Nanobody variants against a YopX domain protein

The nanobody covers a patch of strands, loops and the edge of a helix on a YopX protein domain-containing protein from Alphaproteobacteria. This surface mixes acidic side chains with small hydrophobic ones. All structures and binding effects here are predictions and may be mistaken.

Target: MNLIYPINFVGHDEWMESGYEPKLAHGDVITRDGEVLGNWRVVDYDHEDEYSSGQFEFLLDGESVVKFAEGFAMLDVRTSRGLALSNLTRTIREWHENE

Starting nanobody: EVQLLESGGGLVQPGGSLRLSCAASGFTFKKYYMSWVRQAPGKGPEWVSGISSNGDTTYYADSVQGRFTISRDNSKNTLYLQMNSLRAEDTAVYYCARGAYPFGFGGEYSYYFASRGQGTLVTVSS

In silico complex, binder last:
């Protein structure tokens, strides 16, 4: 399957803007045309600690087994959390493109 | 073929309410993030609201937050928009769309949607 458009984590910006509220630490992972590939979530973090470690996880739609994960060392640090997000997005895109 | 058919538009006074519906066919509706996008006369499209595939998470533009409610019924392949406290600036053609999630990179937003319906006109006027 050829992916022409980027992979998007729906709700990620809202999660950040809320101060990383745990209730918002999840959402759909979609292709550019809206097809849901699965869901993302962030686990094992303390939203009140700007330097908290944590883990992004990607699960296929309808499954409870984590397919891909990327840990970060510092929650509110772009070169930490943002890199983990970038790496996970690339992994999902490459997996989707090579199916 | 993907088909999206909006309905429920009309003429309403300021402060009034309308409920829009969108009947979807030709694709597996429950697998898609869905949105409402509107286009006012002489203006570009504006993303209004979006909803997760299972309906549990909803998103709204600042201009409609607290007045509009998006919902979906995956058993009926139907997307809804309840619009309350309508204002003149809500006048537009409202489109149901697959995807249409706004992207925010470098301080600019853009929208991509591969499919949308023909739209339903909402006019808010005294």
């Amino acid at each position: 399957m050829n992916l022409i458009y980027p992979i998007n984590f729906v709700g990620h910006d809202e999660w950040m803007e809320s101060g990383y509220e745990p209730k918002l630490a999840h959402g759909d992972v979609i292709t550019r045309d809206g097809e849901v590939l699965g869901n993302w979530r962030v686990v094992d973090y303390d939203h009140e600690d700007e330097y908290s470690s944590g883990q992004f996880e990607f699960l296929l739609d309808g499954e409870s087994v984590v397919k891909f994960a990327e840990g970060f060392a510092m929650l509110d640090v772009r070169t930490s959390r943002g890199l983990a997000l970038s790496n996970l997005t690339r992994t999902i895109r490459e997996w989707h493109e090579n199916e | 073929e993907v088909q999206l058919l909006e309905s429920g538009g009309g003429l309403v006074q300021p402060g009034g309410s309308l409920r829009l519906s969108c009947a979807a066919s030709g694709f597996t509706f429950k697998k898609y993030y869905m949105s409402w996008v509107r286009q006012a006369p002489g203006k570009g499209p504006e993303w209004v609201s979006g909803i997760s595939s299972n309906g549990d998470t909803t998103y709204y533009a600042d201009s409609v937050q607290g007045r509009f409610t998006i919902s979906r019924d995956n058993s009926k392949n139907t997307l809804y928009l309840q619009m309350n406290s309508l204002r003149a600036e809500d006048t537009a053609v409202y489109y149901c769309a697959r995807g249409a999630y706004p992207f925010g990179f470098g301080g600019e937003y853009s929208y991509y949607f591969a499919s949308r319906g023909q739209g339903t006109l909402v006019t808010v006027s005294s």

Numbering is sequential along each chain, and residues belong to the binder unless marked as the target's. Each trial alters the parent, the best design so far.

Problem 1. How does K31I+Y33M+S52H+T57W fare?

Solution. The calculation strongly disfavors it. In the parent's CDR1, K31 and Y33 form backbone hydrogen bonds with target V36 and G34, and the Y33 ring rests on target V10 and I30. In CDR2, S52 and T57 only graze the surface. The variant has no reliable pose, so ring loss and CDR2 crowding are only possible causes.

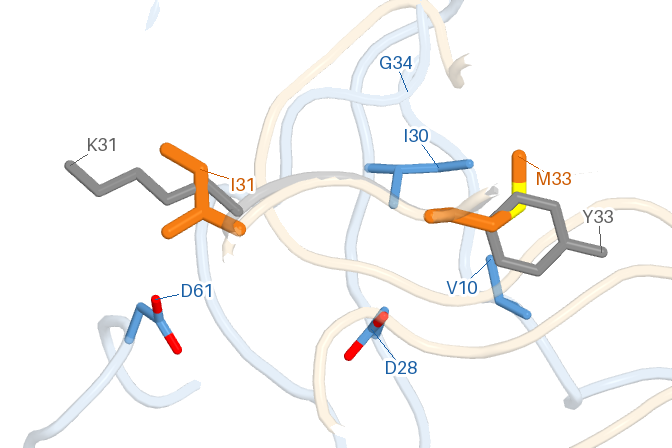
Y33M and K31I overlaid on the parent's pose near target V10, I30 and G34, with old side chains gray, new ones orange and target residues blue. Only one of the repeated predictions is pictured each time, with dashes for its possible hydrogen bonds; the discussion ignores those that don't recur across predictions.

Problem 2. What comes of Y33N+S53H+Y101W?

Solution. It is strongly disfavored, and its placement is uncertain. In the parent, S53 lies against target V36, while Y101 in CDR3 covers target V10 and hydrogen-bonds to the backbone of target G11. Small, polar asparagine probably replaces the Y33 ring poorly, though either larger side chain could also interfere.

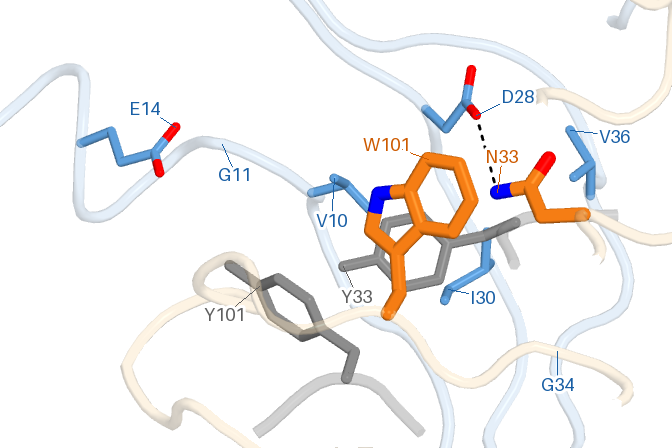
Y33N and Y101W beside target V10, G11, E14 and I30.

Problem 3. Where does T57G+F103Y+Y112P rank?

Solution. The calculation favors it, and it becomes the parent. In CDR3, residue 103 moves from target N8 to target D13, and F105 gains a backbone hydrogen bond to target N8. Neither G57 nor P112 holds a contact. The loop may settle better, but no single swap can be credited.

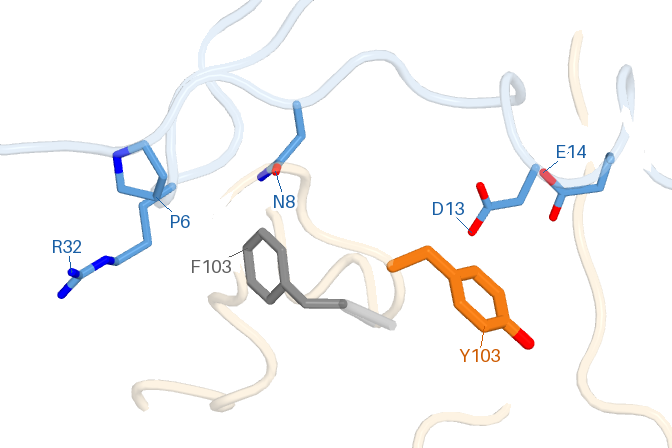
F103Y near target N8 and D13.

Problem 4. What is the effect of K31V+Y33A+G106S?

Solution. The set is heavily disfavored, with no dependable pose. G106 had no lasting contact, and K31 bonded through its backbone, which valine also offers. That casts suspicion on alanine, which is probably too short to cover target V10 and I30.

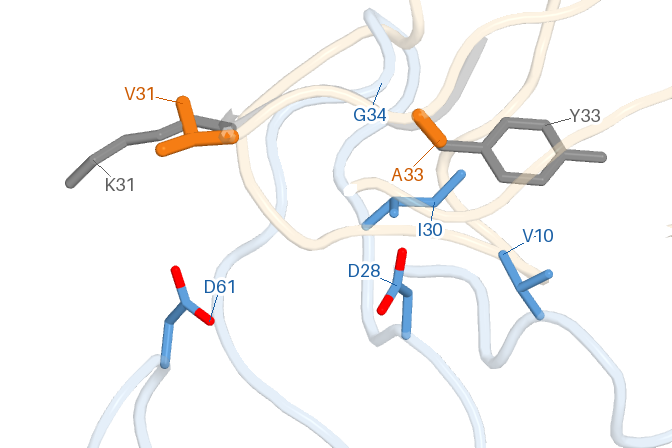
Y33A and K31V overlaid on the parent's pose near target V10, I30 and G34.

Problem 5. How does Y101F+Y103S+G104P compare with the parent?

Solution. It is disfavored. Without its hydroxyl, residue 101 loses hydrogen bonds to target G11 and E14, and it leaves target V10 for target N8. S103 gives up target D13, which P104 merely brushes. The binder shifts and the F105 hydrogen bond disappears, suggesting that these swaps together reshape CDR3.

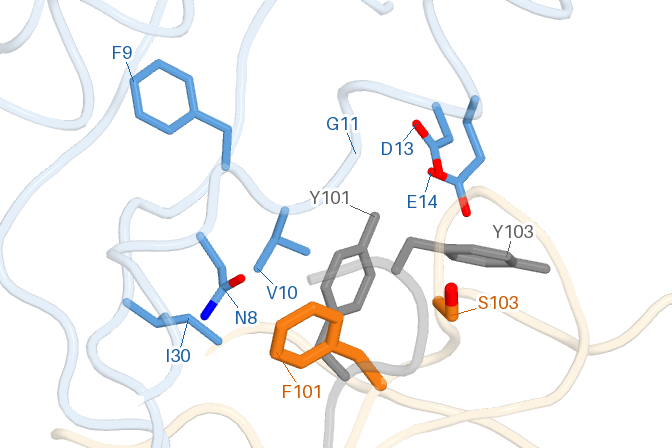
Y101F and Y103S among target N8, V10, G11, D13 and E14.

Problem 6. What happens with Y33F+G55T+Y103F+P112Y?

Solution. This combination is favored and carried forward. F33 keeps the contacts with target V10, I30 and G34, so the hydroxyl seems dispensable on this hydrophobic spot. The restored Y112 now leans on target D33, the restored F103 makes only glancing contact, and T55 has no stable partner. Which swap supplies the gain is unresolved.

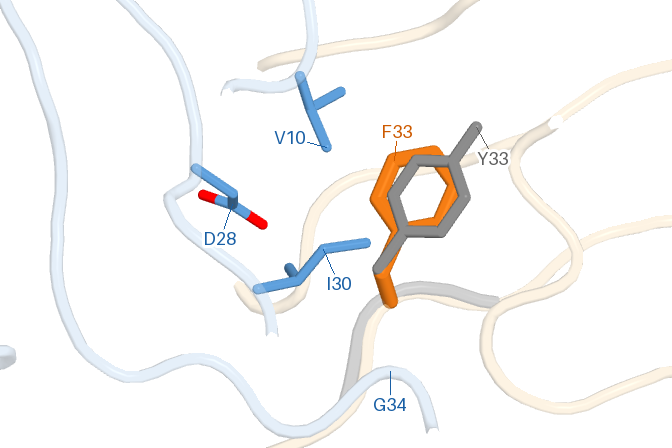
Y33F beside target V10, D28, I30 and G34.

Problem 7. How is Y59L+F105T+E108H judged?

Solution. The calculation is about indifferent, so the parent stays. In CDR2, residue 59 trades target V10 for target E14. T105 loses the ring's contact with target L85 and S86, while residue 108 remains unengaged. The lost packing may be minor, or offset by the new contact.

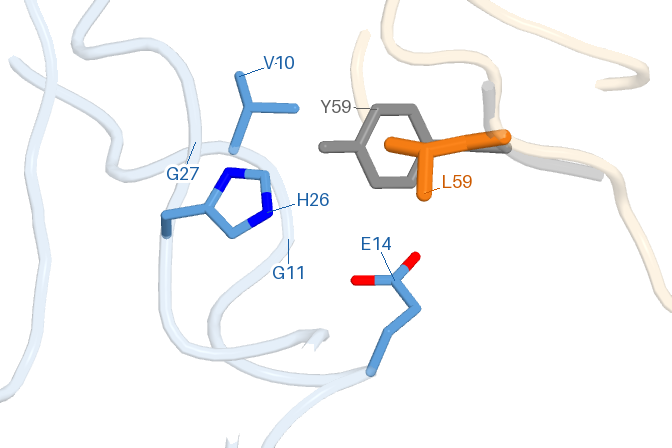
Y59L near target V10, G11 and E14.

Problem 8. What does S52H+S53K+Y101M+S110I do?

Solution. It is disfavored by a wide margin and cannot be placed reliably. The parent's S52 hydrogen-bonds to target D28 and S53 sits against target V36, where larger side chains may not fit. Methionine also cannot reproduce the hydrogen bonds of the Y101 hydroxyl. S110 had no regular contact to lose.

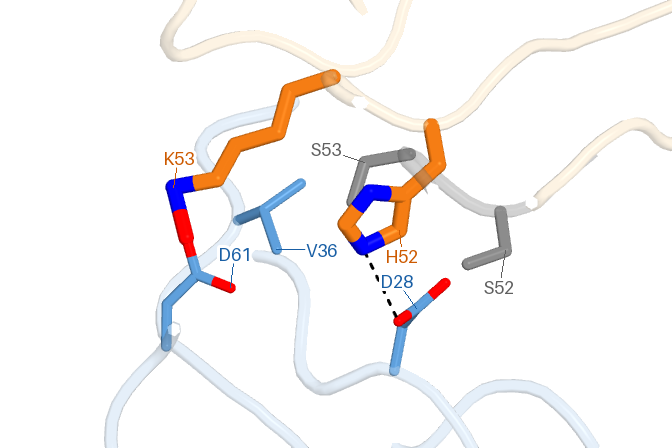
S53K and S52H beside target D28, V36 and D61.

Problem 9. Where does S53G+Y59N+Y101P+S110T stand?

Solution. The calculation disfavors it. The smaller G53 and N59 only skim target V36 and V10, respectively, and T110 stays free. P101 exchanges the tyrosine's contacts for a backbone hydrogen bond to target N8 as the binder moves. Thinner coverage of the target's valines is a plausible cause.

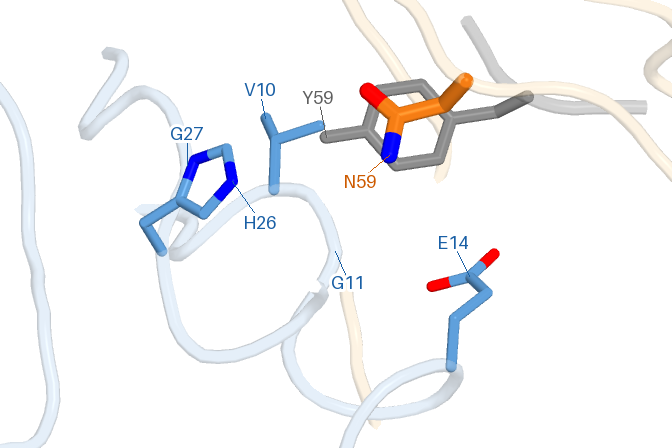
Y59N near target V10, G11 and E14.

Problem 10. What follows from F33Y+R98Y+F103V?

Solution. This trial is disfavored. At the base of CDR3, residue 98 loses its salt bridge to target D33, while V103 touches the target only lightly. The binder shifts, taking Y101 from target V10 to target N8. Y33 preserves the ring's contacts, so the CDR3 swaps seem the likelier cause.

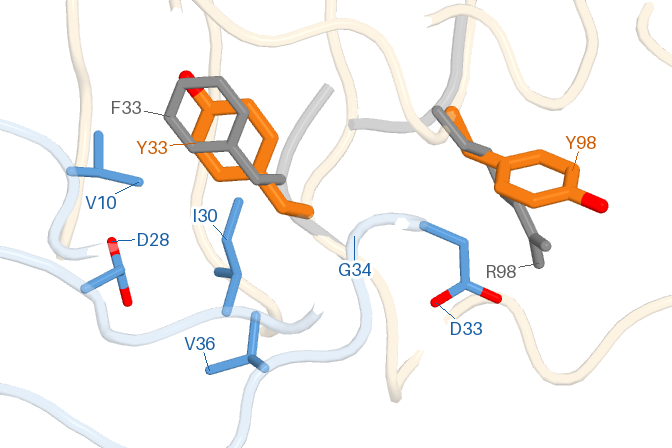
F33Y and R98Y with target V10, I30, D33 and G34.

Problem 11. How does S52D+R98F+G107A+Y112N perform?

Solution. It is strongly disfavored, and no trustworthy pose emerges. Aspartate would put a negative charge beside target D28, the serine's former partner. The set also replaces R98 and Y112, which both met target D33, so repulsion and lost contact may combine.

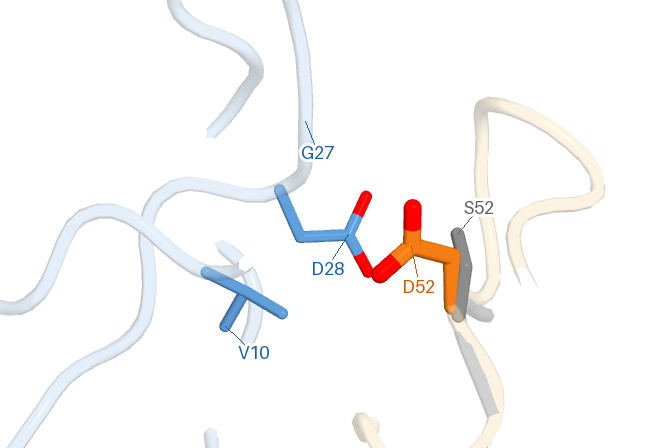
S52D near target V10, G27 and D28.

Problem 12. What is the verdict on R98K+G99H+G106F?

Solution. It is disfavored by the calculation. Lysine keeps the charge but loses the salt bridge, and F106 finds no partner. H99 presses on target D33 and G34, which glycine scarcely reached. The binder shifts, so that added bulk may be displacing it.

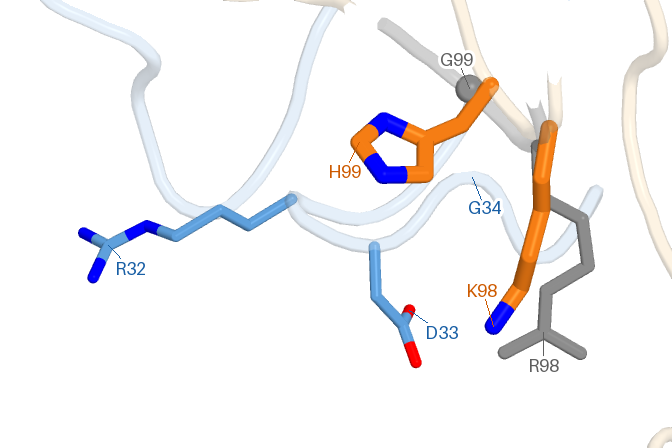
G99H and R98K beside target R32, D33 and G34.

Problem 13. What results from F33D+G104D+G106D+G107M?

Solution. The calculation heavily disfavors it and leaves the pose undetermined. A carboxylate replaces the ring over target V10 and I30, likely a poor match for hydrophobic side chains. The CDR3 glycines had little or no contact, but replacing them restricts the loop and adds negative charge near an acidic surface.

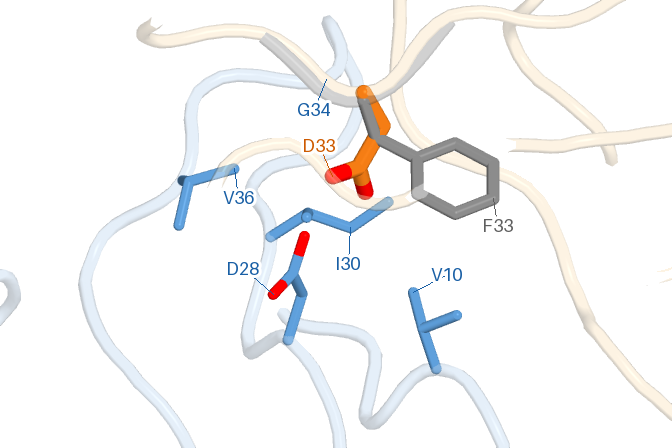
F33D overlaid on the parent's pose near target V10, D28 and I30.

Problem 14. How does Y32D+G106E+G107Y+E108D turn out?

Solution. It is strongly disfavored, with no credible placement. Of these positions, only Y32 in CDR1 had steady contacts, lying along target D33, G34 and E35. Aspartate there would probably be repelled by the flanking acids, although the CDR3 swaps may contribute.

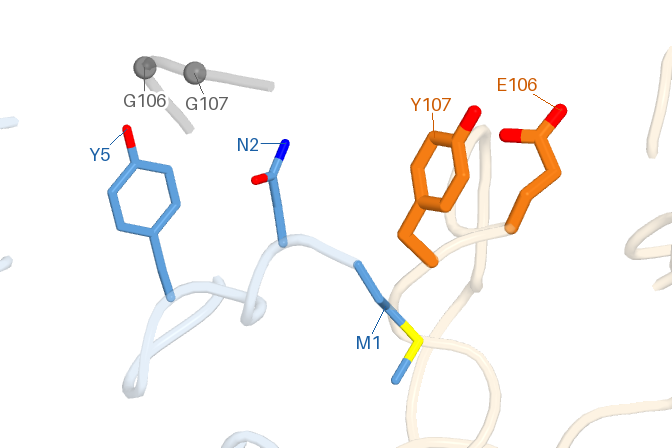
G107Y and G106E overlaid on the parent's pose near target M1, N2 and Y5.

Problem 15. What does the calculation make of G57T+R98Q+F105V?

Solution. It favors the set, which becomes the parent. Q98 gives up the salt bridge and only grazes target D33. V105 leaves target L85 and S86 to brush target E17, and T57 lightly meets target D28. These contacts do not explain the gain, but the salt bridge appears dispensable.

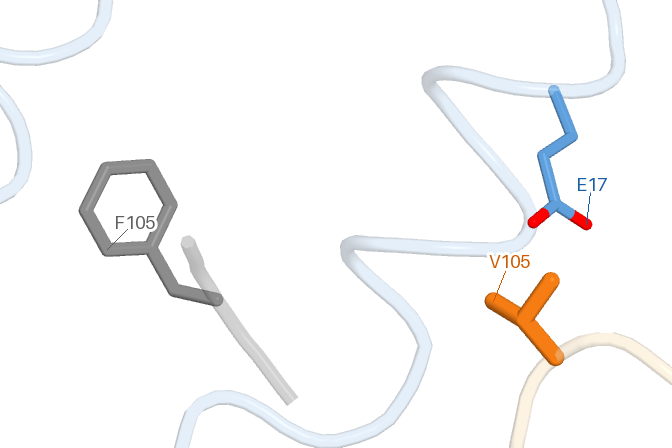
F105V near target E17, with the earlier binder overlaid on the new pose.

Problem 16. How does S52R+A100I+S110M+Y112E rank?

Solution. It is strongly disfavored. R52 gains salt bridges to target D28 and D61, and M110 reaches target L3, while I100 stays unengaged. However, the binder shifts, F33 comes off target V10, D28 and I30, and E112 loses the tyrosine's contact with target R32 and D33. The new charge pairs apparently cannot repay the lost aromatic packing.

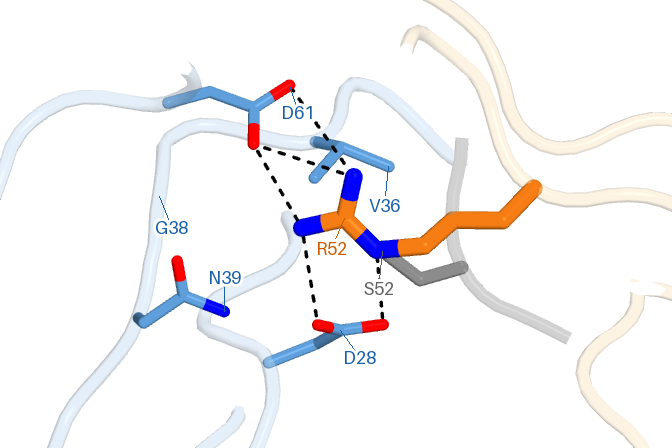
R52 from the S52R swap beside target D28, V36 and D61.

The best design comes from trial 15 and differs from the start by Y33F+G55T+R98Q+F105V. The calculation strongly favors it over the start, with moderate confidence in its interface.

Final nanobody: EVQLLESGGGLVQPGGSLRLSCAASGFTFKKYFMSWVRQAPGKGPEWVSGISSNTDTTYYADSVQGRFTISRDNSKNTLYLQMNSLRAEDTAVYYCAQGAYPFGVGGEYSYYFASRGQGTLVTVSS

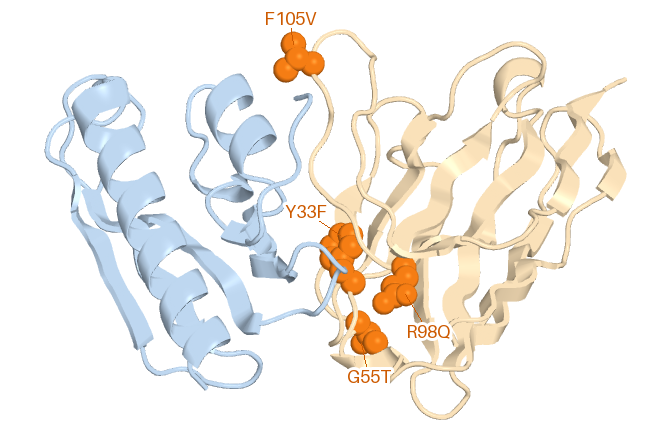
The final complex, with the target pale blue, the binder pale orange and side chains that differ from the start as orange spheres.

Against this target, the predictions favor an aromatic ring at binder position 33, phenylalanine in the best design, over target V10 and I30. Backbone hydrogen bonds from positions 31 and 33 hold CDR1 to target V36 and G34, and tyrosines at 32 and 112 lie against the loop around target D33. In CDR2, small serines at 52 and 53 hydrogen-bond to target D28 and D61, while Y59 meets target V10 and D28, though leucine was tolerated there in one combination. Every set replacing Y101 is disfavored, although that residue is not among the final design's main contacts.

Positions 98 and 105 can accept glutamine and valine. Because the swaps came in groups, the cautions are inferences: avoid losing the ring at 33, adding bulk at 52, 53 or 99, and placing acids at 32, 52 or 112, where they would face the target's own acids.